# Side-chain replacements in a minibinder against a Flavobacteriaceae metallo-beta-lactamase family protein

Target, a metallo-beta-lactamase family protein from Flavobacteriaceae: MTKYIPILIFCLSFQLFSQSQNELKATIIGSGSPKYNTERAGPSVLMSYKNTNILVDMGNGTQGNLDKLQVKSKDLDALLFTHHHLDHNEEFTPIFIKTLLAASQFKVVGPRPTTDLVNSVLSNYEEDIAYRLSKNNVLLVMLPIILL

Starting minibinder: MEEFTEDEEELLNAVAAIIKYFAEEYPDFSEENIEKAARLMIKYLEENGYLDFDDEEVFEIFKEKIKEDVQ

The two are predicted to dock like this:
């Protein structure tokens, strides 16, 4: 019995190393054209290095695909926009709110309209965010917005 | 001598910001990682119809711009 356990542990460790160690990785979350495509998720890619994850663009279907890939909101270190076309930012609102409530520290990065988008979401969802913060005992910390 | 359009420049700034994020967080983020990140992001942008960098000469110009921005 003990002779087989080391072999199993080695195989599992190899998989973990190839997925997470010192490799820069791009995980396609969605790769759709600018035109609507009901069979493909809108544009999104997860850029990862070591323990840092940057979610790049948040097209339609991003939330569902993050869930299928078991990427947790608490593991997102930055939400980044390449630009503000609808097919790249349409799932920002729910992803941002989930990350805000789950992550102790993350950043939002993007071109100039990014600040207005963040402030609009915070304003429009003020009561829901306040409710969720009180229910989850989450302390809201400073949110850096980095303009490109 | 080719110049990027305003739209191309905005997208390239986003790529540089991603690379800068990793380089600031990890001092061991090497030139190999910078090139790999640039190629992965350019591929993403090309597959979504925004950029066309088939010319390796143009791509080398972009890589040097990113190295300057990171350092």

All structures and outcomes described here came from computation, and none was measured experimentally.

## Variant 1: I61K

Binder Ile61, in helix 3, had no persistent contact with the target. Replacing it with lysine left the modelled interface about as good as before. Lys61 made no lasting contact either, so the new charge probably lay too far away to matter. The starting design remained the parent sequence.

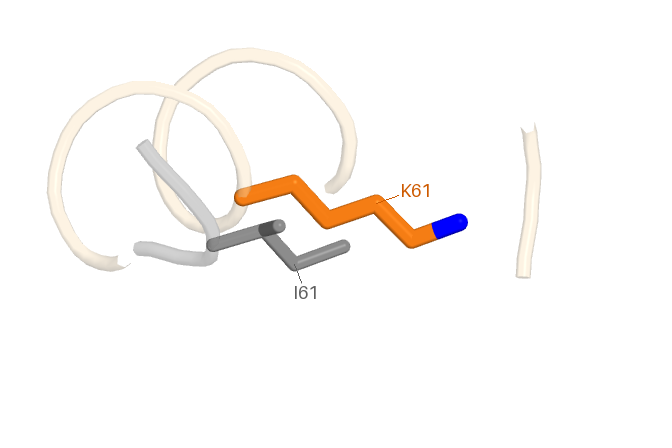
I61K, with no target residue near enough to draw; close-ups show the old side chain in gray, the new one in orange and target residues in blue. The close-ups each come from a single predicted structure, whose polar contacts are dashed; only those that persist from model to model count as bonds in the text.

## Variant 2: L11S

Leu11, in the binder's first helix, rested against target Thr82 and His83. The serine variant performed on a par with the parent sequence in silico and was not kept. Ser11 hydrogen-bonded to His83, as did the backbone of binder Asp7, while binder Tyr50 reached target His85. These contacts may have offset the lost leucine packing.

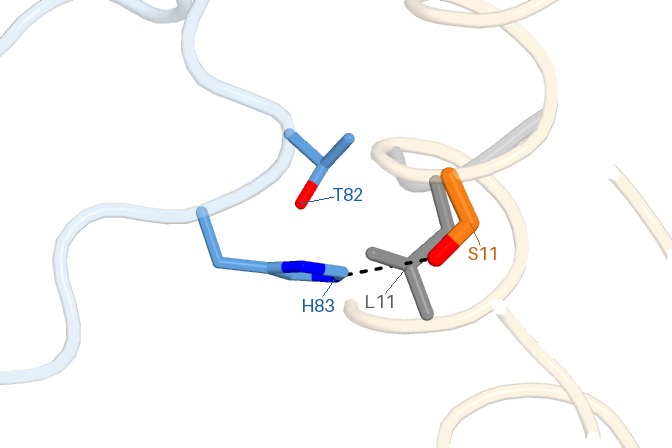
L11S beside target Thr82 and His83.

## Variant 3: L11T, E25I, A37G

Binder Leu11 packed against target Thr82 and His83, Glu25 at the end of helix 1 grazed target Thr52, and Ala37 in helix 2 brushed target Leu24 and Met47. With all three replaced, the modelled interface deteriorated sharply.

Thr11 held only Thr82, and Ile25 and Gly37 remained marginal. Binder Asn33 gained contacts around target Leu24, but binder Tyr21, Lys36 and Leu45 each lost some packing. Glycine tends to destabilize helices, making A37G a plausible but unproven cause.

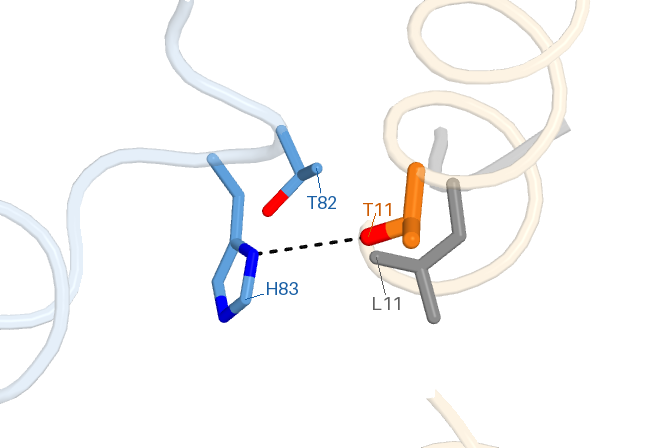
L11T with target Thr82 and His83.

## Variant 4: E10D, A14H, Y26R

In binder helix 1, Glu10 lay against target Pro111 and Ala14 against Thr82. The loop residue Tyr26 covered target Tyr49, Lys50 and Thr52, hydrogen-bonding to Thr52 and the Asn51 backbone. This variant was a far poorer predicted binder.

It could not be placed on the target with confidence, so its contacts were unknown. Histidine might have crowded the space alanine occupied, or arginine might have been repelled by Lys50, but neither idea was tested alone.

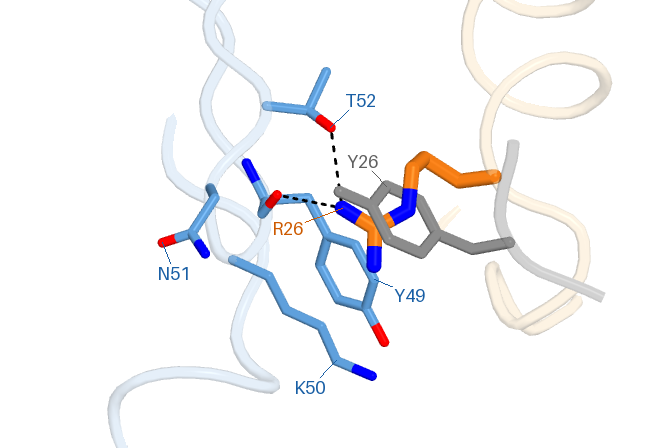
Y26R and target Tyr49, Lys50, Asn51 and Thr52.

## Variant 5: V15A

Val15 sat in binder helix 1 without a stable target contact. Trimmed to alanine, the design underperformed in silico. Ala15 also lacked target contacts, so the interface offered no explanation. The valine may have supported the binder's own core.

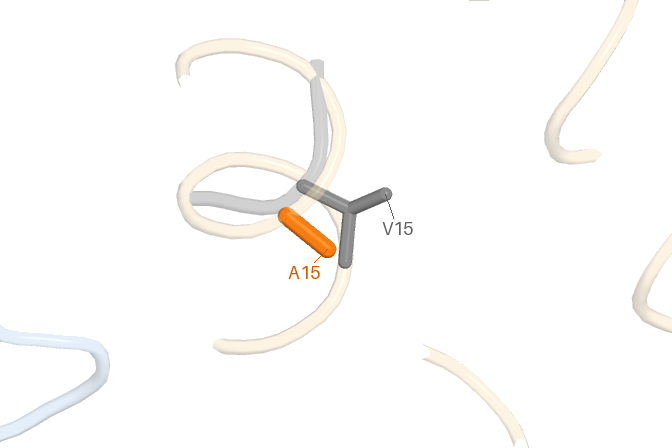
V15A, with no target residue within drawing range.

## Variant 6: A17M, M41F, Y50H

Binder Ala17, in helix 1, skimmed target Leu80, Val109 and Leu148, and Met41, in helix 2, packed against target Met47. Tyr50, in the following binder loop, leaned on target His83 and His88 and hydrogen-bonded to the latter. The replacements produced a much poorer predicted binder.

Met17 reached Val109 and Leu148, Phe41 met Thr82 instead of Met47, and His50 made no lasting contact. Binder Lys36 lost its hold on target Leu24, and binder Leu45 on Thr82. The larger side chains may have disturbed the seating of the helices.

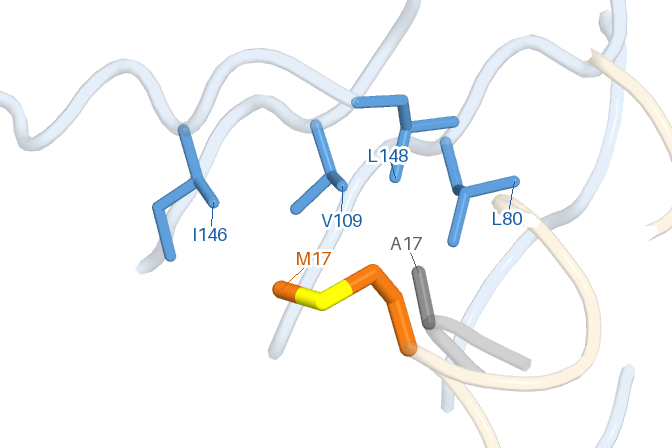
A17M among target Leu80, Val109, Ile146 and Leu148.

## Variant 7: D28L, A37G, L40E

The binder's loop residue Asp28 formed a salt bridge with target Lys50. In helix 2, Ala37 lightly touched target Leu24 and Met47, while Leu40 packed against Leu24 and Ala26. This combination underperformed badly in silico.

Leu28 gave up the salt bridge and only grazed target Tyr49, Gly37 stayed peripheral, and Glu40 retained just Ala26. New contacts from binder Asn33 evidently did not compensate. The lost ion pair, a charge on a nonpolar patch and another helical glycine could each have contributed.

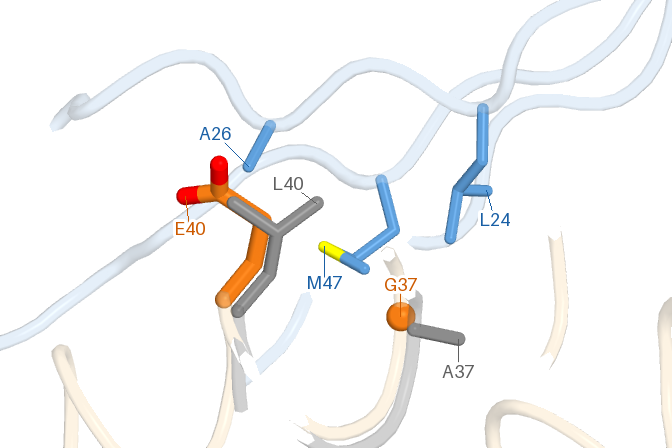
L40E and A37G near target Leu24, Ala26 and Met47.

## Variant 8: I18V, Y26H, K36E

Ile18 in binder helix 1 packed against target Met47, Val56 and Leu80. Binder Tyr26 covered target Tyr49, Lys50 and Thr52, with hydrogen bonds to Thr52 and the Asn51 backbone. Lys36 in helix 2 formed a salt bridge with target Glu23, packed against Leu24 and bonded to its backbone. The modelled interface improved, and this variant became the parent sequence.

Val18 exchanged Val56 for target Ile54, and His26 kept the tyrosine's packing and its Thr52 bond. Glu36 retained only the Leu24 packing, now joined by binder Ala37. Smaller side chains may have let the helices settle better, although no replacement could be credited individually.

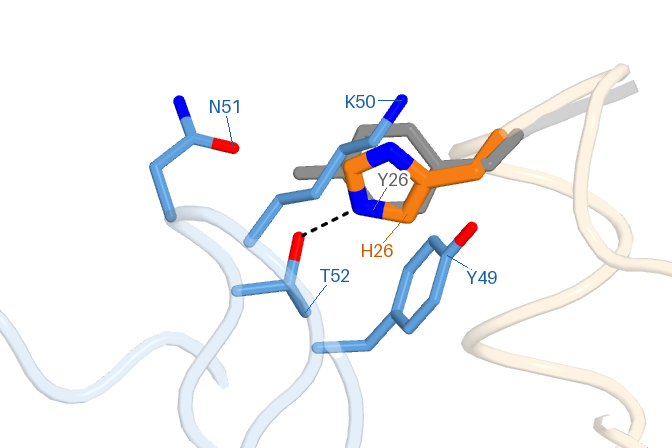
Y26H alongside target Tyr49, Lys50, Asn51 and Thr52.

## Variant 9: N33L

Asn33, in binder helix 2, made only glancing contact with target Leu24 and Tyr49. The leucine version was neither a better nor a poorer predicted binder, and the parent sequence stayed. Leu33 packed against both residues, but extra nonpolar contact at this apparently peripheral spot seemed to add little.

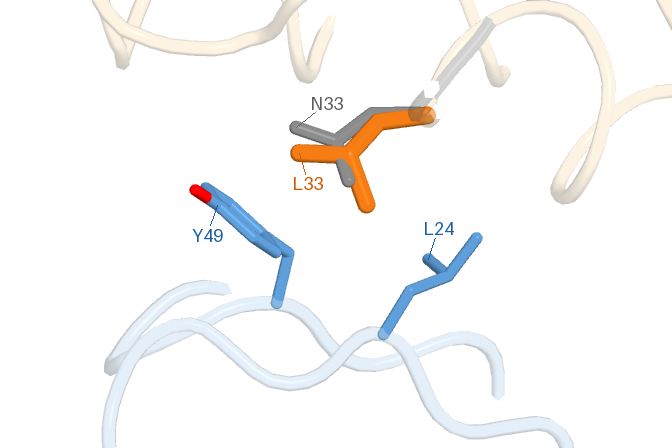
N33L next to target Leu24 and Tyr49.

## Variant 10: E25K, N33L, Y50L

Binder Glu25 grazed target Thr52, and Asn33 brushed target Leu24 and Tyr49. Binder Tyr50 lay against target His83 and His88, hydrogen-bonding to His88. Together, the replacements made the modelled interface deteriorate.

Lys25 remained marginal, Leu33 met Tyr49, and Leu50 met Thr82 and His83. Binder Glu10 gained a salt bridge to target Arg112, but Leu11, Ala14 and Val18 lost packing, suggesting that helix 1 sat differently. N33L had been neutral alone, which pointed to the other replacements or the combination.

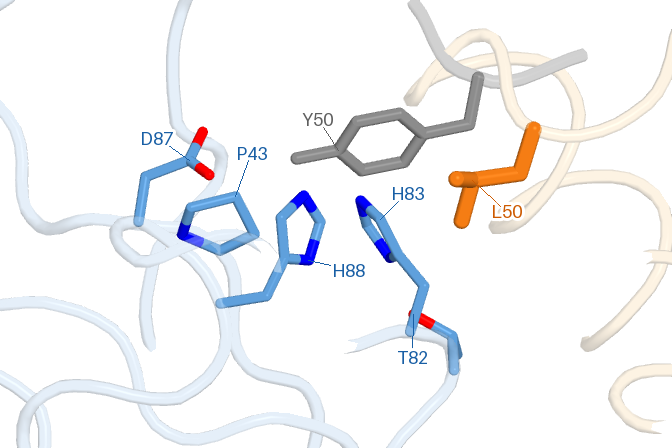
Y50L amid target Pro43, Thr82, His83, Asp87 and His88.

## Variant 11: Y21F, F22A, E36M

In binder helix 1, Tyr21 packed against target Thr52, Ile54, Ala78 and Lys107 and bonded to the Asp77 backbone. Phe22 nestled among target Leu24, Met47, Ser48, Tyr49, Thr52 and Ile54. Binder Glu36 touched Leu24. The result was a far poorer predicted binder.

The binder shifted on the target. Ala22 had no stable contact, Phe21 met Thr52, Asp77 and Lys107, and Met36 stayed on Leu24. Emptying the largely nonpolar site around position 22 seemed the likeliest cause, though it was not isolated.

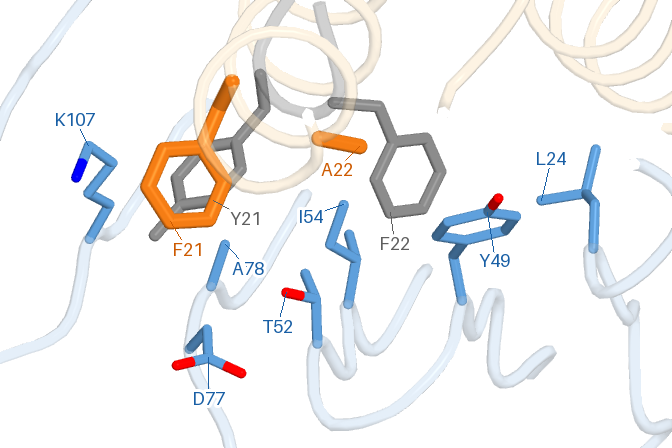
Y21F and F22A with target Leu24, Tyr49, Thr52, Ile54, Asp77, Ala78 and Lys107.

## Variant 12: E47D

Binder Glu47, in helix 2, had no regular target partner. Shortening it to aspartate made no real difference in silico, so the parent sequence was retained. Asp47 preserved the charge and also stayed clear of the target, which probably explained the tolerance.

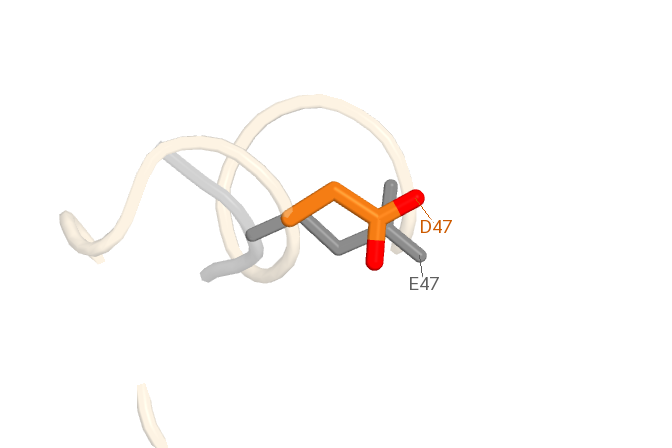
E47D, with no target residue close enough to show.

## Variant 13: Y50L

Binder Tyr50 still packed against target His83 and His88 and hydrogen-bonded to His88. With leucine as the only replacement, the variant outperformed the parent sequence in silico and took its place.

Leu50 touched only His83, so the His88 bond was dispensable. A compact nonpolar side chain may have fitted this loop more comfortably. Since variant 10 had the same parent, its decline probably arose from E25K or from the replacements interacting.

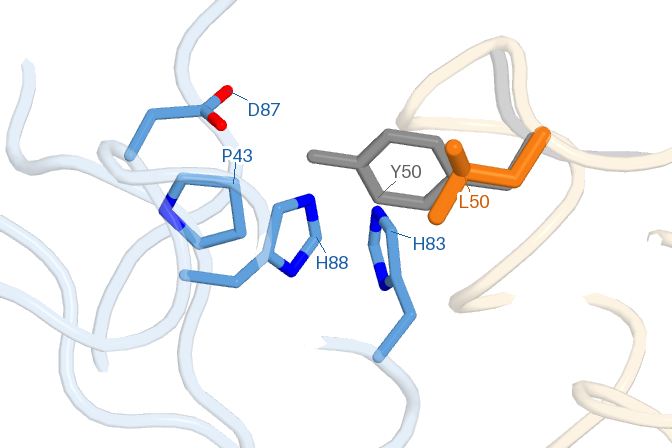
Y50L facing target Pro43, His83, Asp87 and His88.

## Variant 14: Y21I, E60Q

Binder Tyr21 spanned target Thr52, Ile54, Ala78 and Lys107 and bonded to the Asp77 backbone, whereas Glu60 in helix 3 had no steady partner. This pair gave a better predicted binder and was carried forward.

Ile21 packed only against Ile54, Gln60 remained out of contact, and binder His26 lost its packing on Thr52. The contacts did not explain the gain. Isoleucine may have fitted more easily than the ring, or removing a negative charge may have helped.

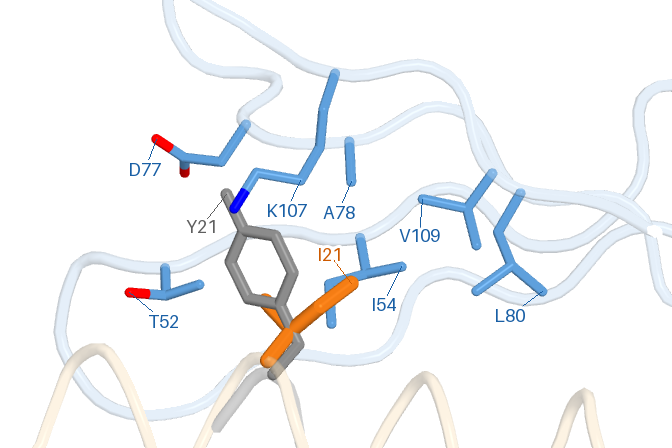
Y21I surrounded by target Thr52, Ile54, Asp77, Ala78, Leu80, Lys107 and Val109.

## Variant 15: F22L

Binder Phe22 occupied the site formed by target Leu24, Met47, Ser48, Tyr49, Thr52 and Ile54. With leucine there, the modelled interface held roughly level, and phenylalanine was retained. Leu22 reached only Tyr49, Thr52 and Ile54, while binder His26 regained its Thr52 packing. A sizeable nonpolar side chain apparently sufficed without being aromatic.

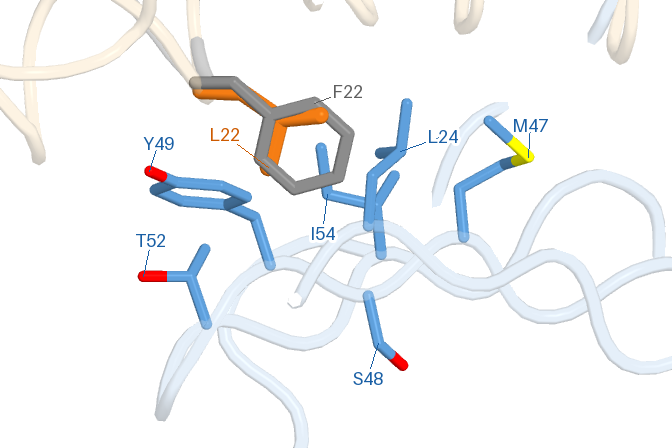
F22L with target Leu24, Met47, Ser48, Tyr49, Thr52 and Ile54.

## Variant 16: V18E, I21M, Y44D

Binder Val18 packed against target Met47, Ile54 and Leu80, and Ile21 against Ile54. Tyr44, in binder helix 2, lay over target Pro43, Ser44 and Val45 and hydrogen-bonded to Asp57. The modelled interface deteriorated severely.

Glu18 lost Leu80, and Asp44 kept only Val45, although Met21 extended to target Ala78 and Val109. Burying carboxylates against nonpolar strands was probably costly, and Asp44 may also have been repelled by Asp57.

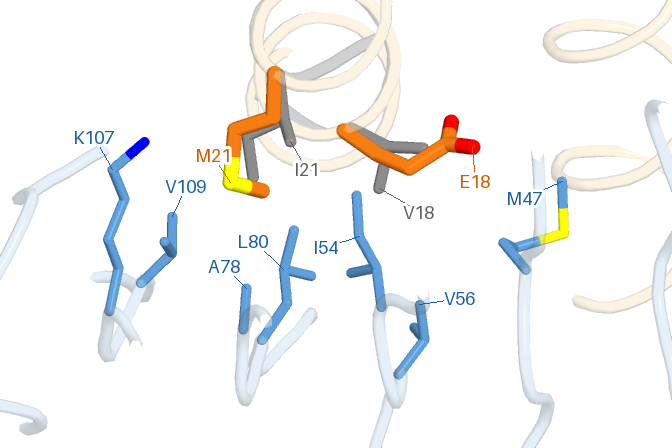
I21M and V18E against target Met47, Ile54, Val56, Ala78, Leu80, Lys107 and Val109.

## Variant 17: I21T, N33H, L45M

Binder Ile21 touched target Ile54, Asn33 skimmed target Leu24 and Tyr49, and Leu45 in helix 2 rested on target Thr82. This variant underperformed in silico and was discarded.

Thr21 kept Ile54 and hydrogen-bonded to target Lys107, His33 packed against Tyr49, and Met45 stayed on Thr82. Binder Leu11 lost target His83. Reduced hydrophobicity at position 21 may have outweighed the new bond, but the cause was unresolved.

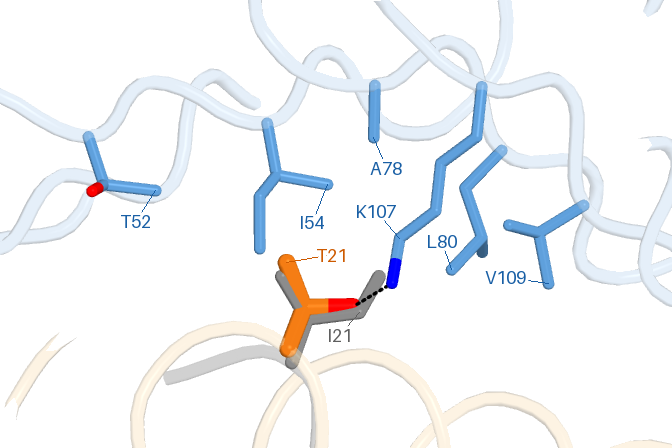
I21T near target Thr52, Ile54, Ala78, Leu80, Lys107 and Val109.

## The resulting design

Variant 14 was the best overall, carrying I18V, Y21I, Y26H, K36E, Y50L and E60Q. It was a far better predicted binder than the starting design, with a confidently modelled interface.

Final sequence: MEEFTEDEEELLNAVAAVIKIFAEEHPDFSEENIEEAARLMIKYLEENGLLDFDDEEVFQIFKEKIKEDVQ

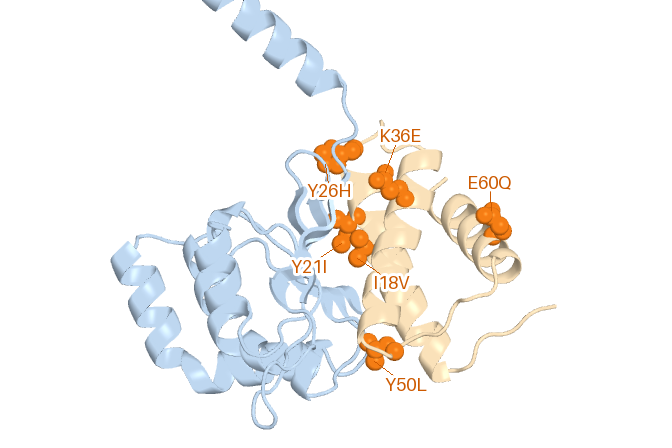
The final complex, with the target in pale blue, the binder in pale orange and side chains differing from the start as orange spheres.

## What the predictions favor against this target

The predictions favored nonpolar coverage of the target's strands around Leu24, Met47, Ile54, Val56 and Leu80. On the binder, that meant compact Val18 and Ile21, phenylalanine or leucine at 22, and Phe29, Leu40 and Met41. Binder Tyr44 added packing and a hydrogen bond to target Asp57.

At one edge, binder His26 bonded to target Thr52 and Asp28 paired with Lys50. At the other, binder Leu11, Ala14, Leu45 and Leu50 covered target Thr82 and His83. Serine was tolerated at 11, and Y50L was the only replacement shown to help by itself.

The predictions argued against trimming binder Val15 to alanine. On the weaker evidence of combined replacements, they also disfavored acidic residues at 18, 40 and 44, alanine at 22, glycine at 37, and extra bulk at 14, 17 and 41. More contacts were no guarantee of progress, as every improved variant gave up a hydrogen bond.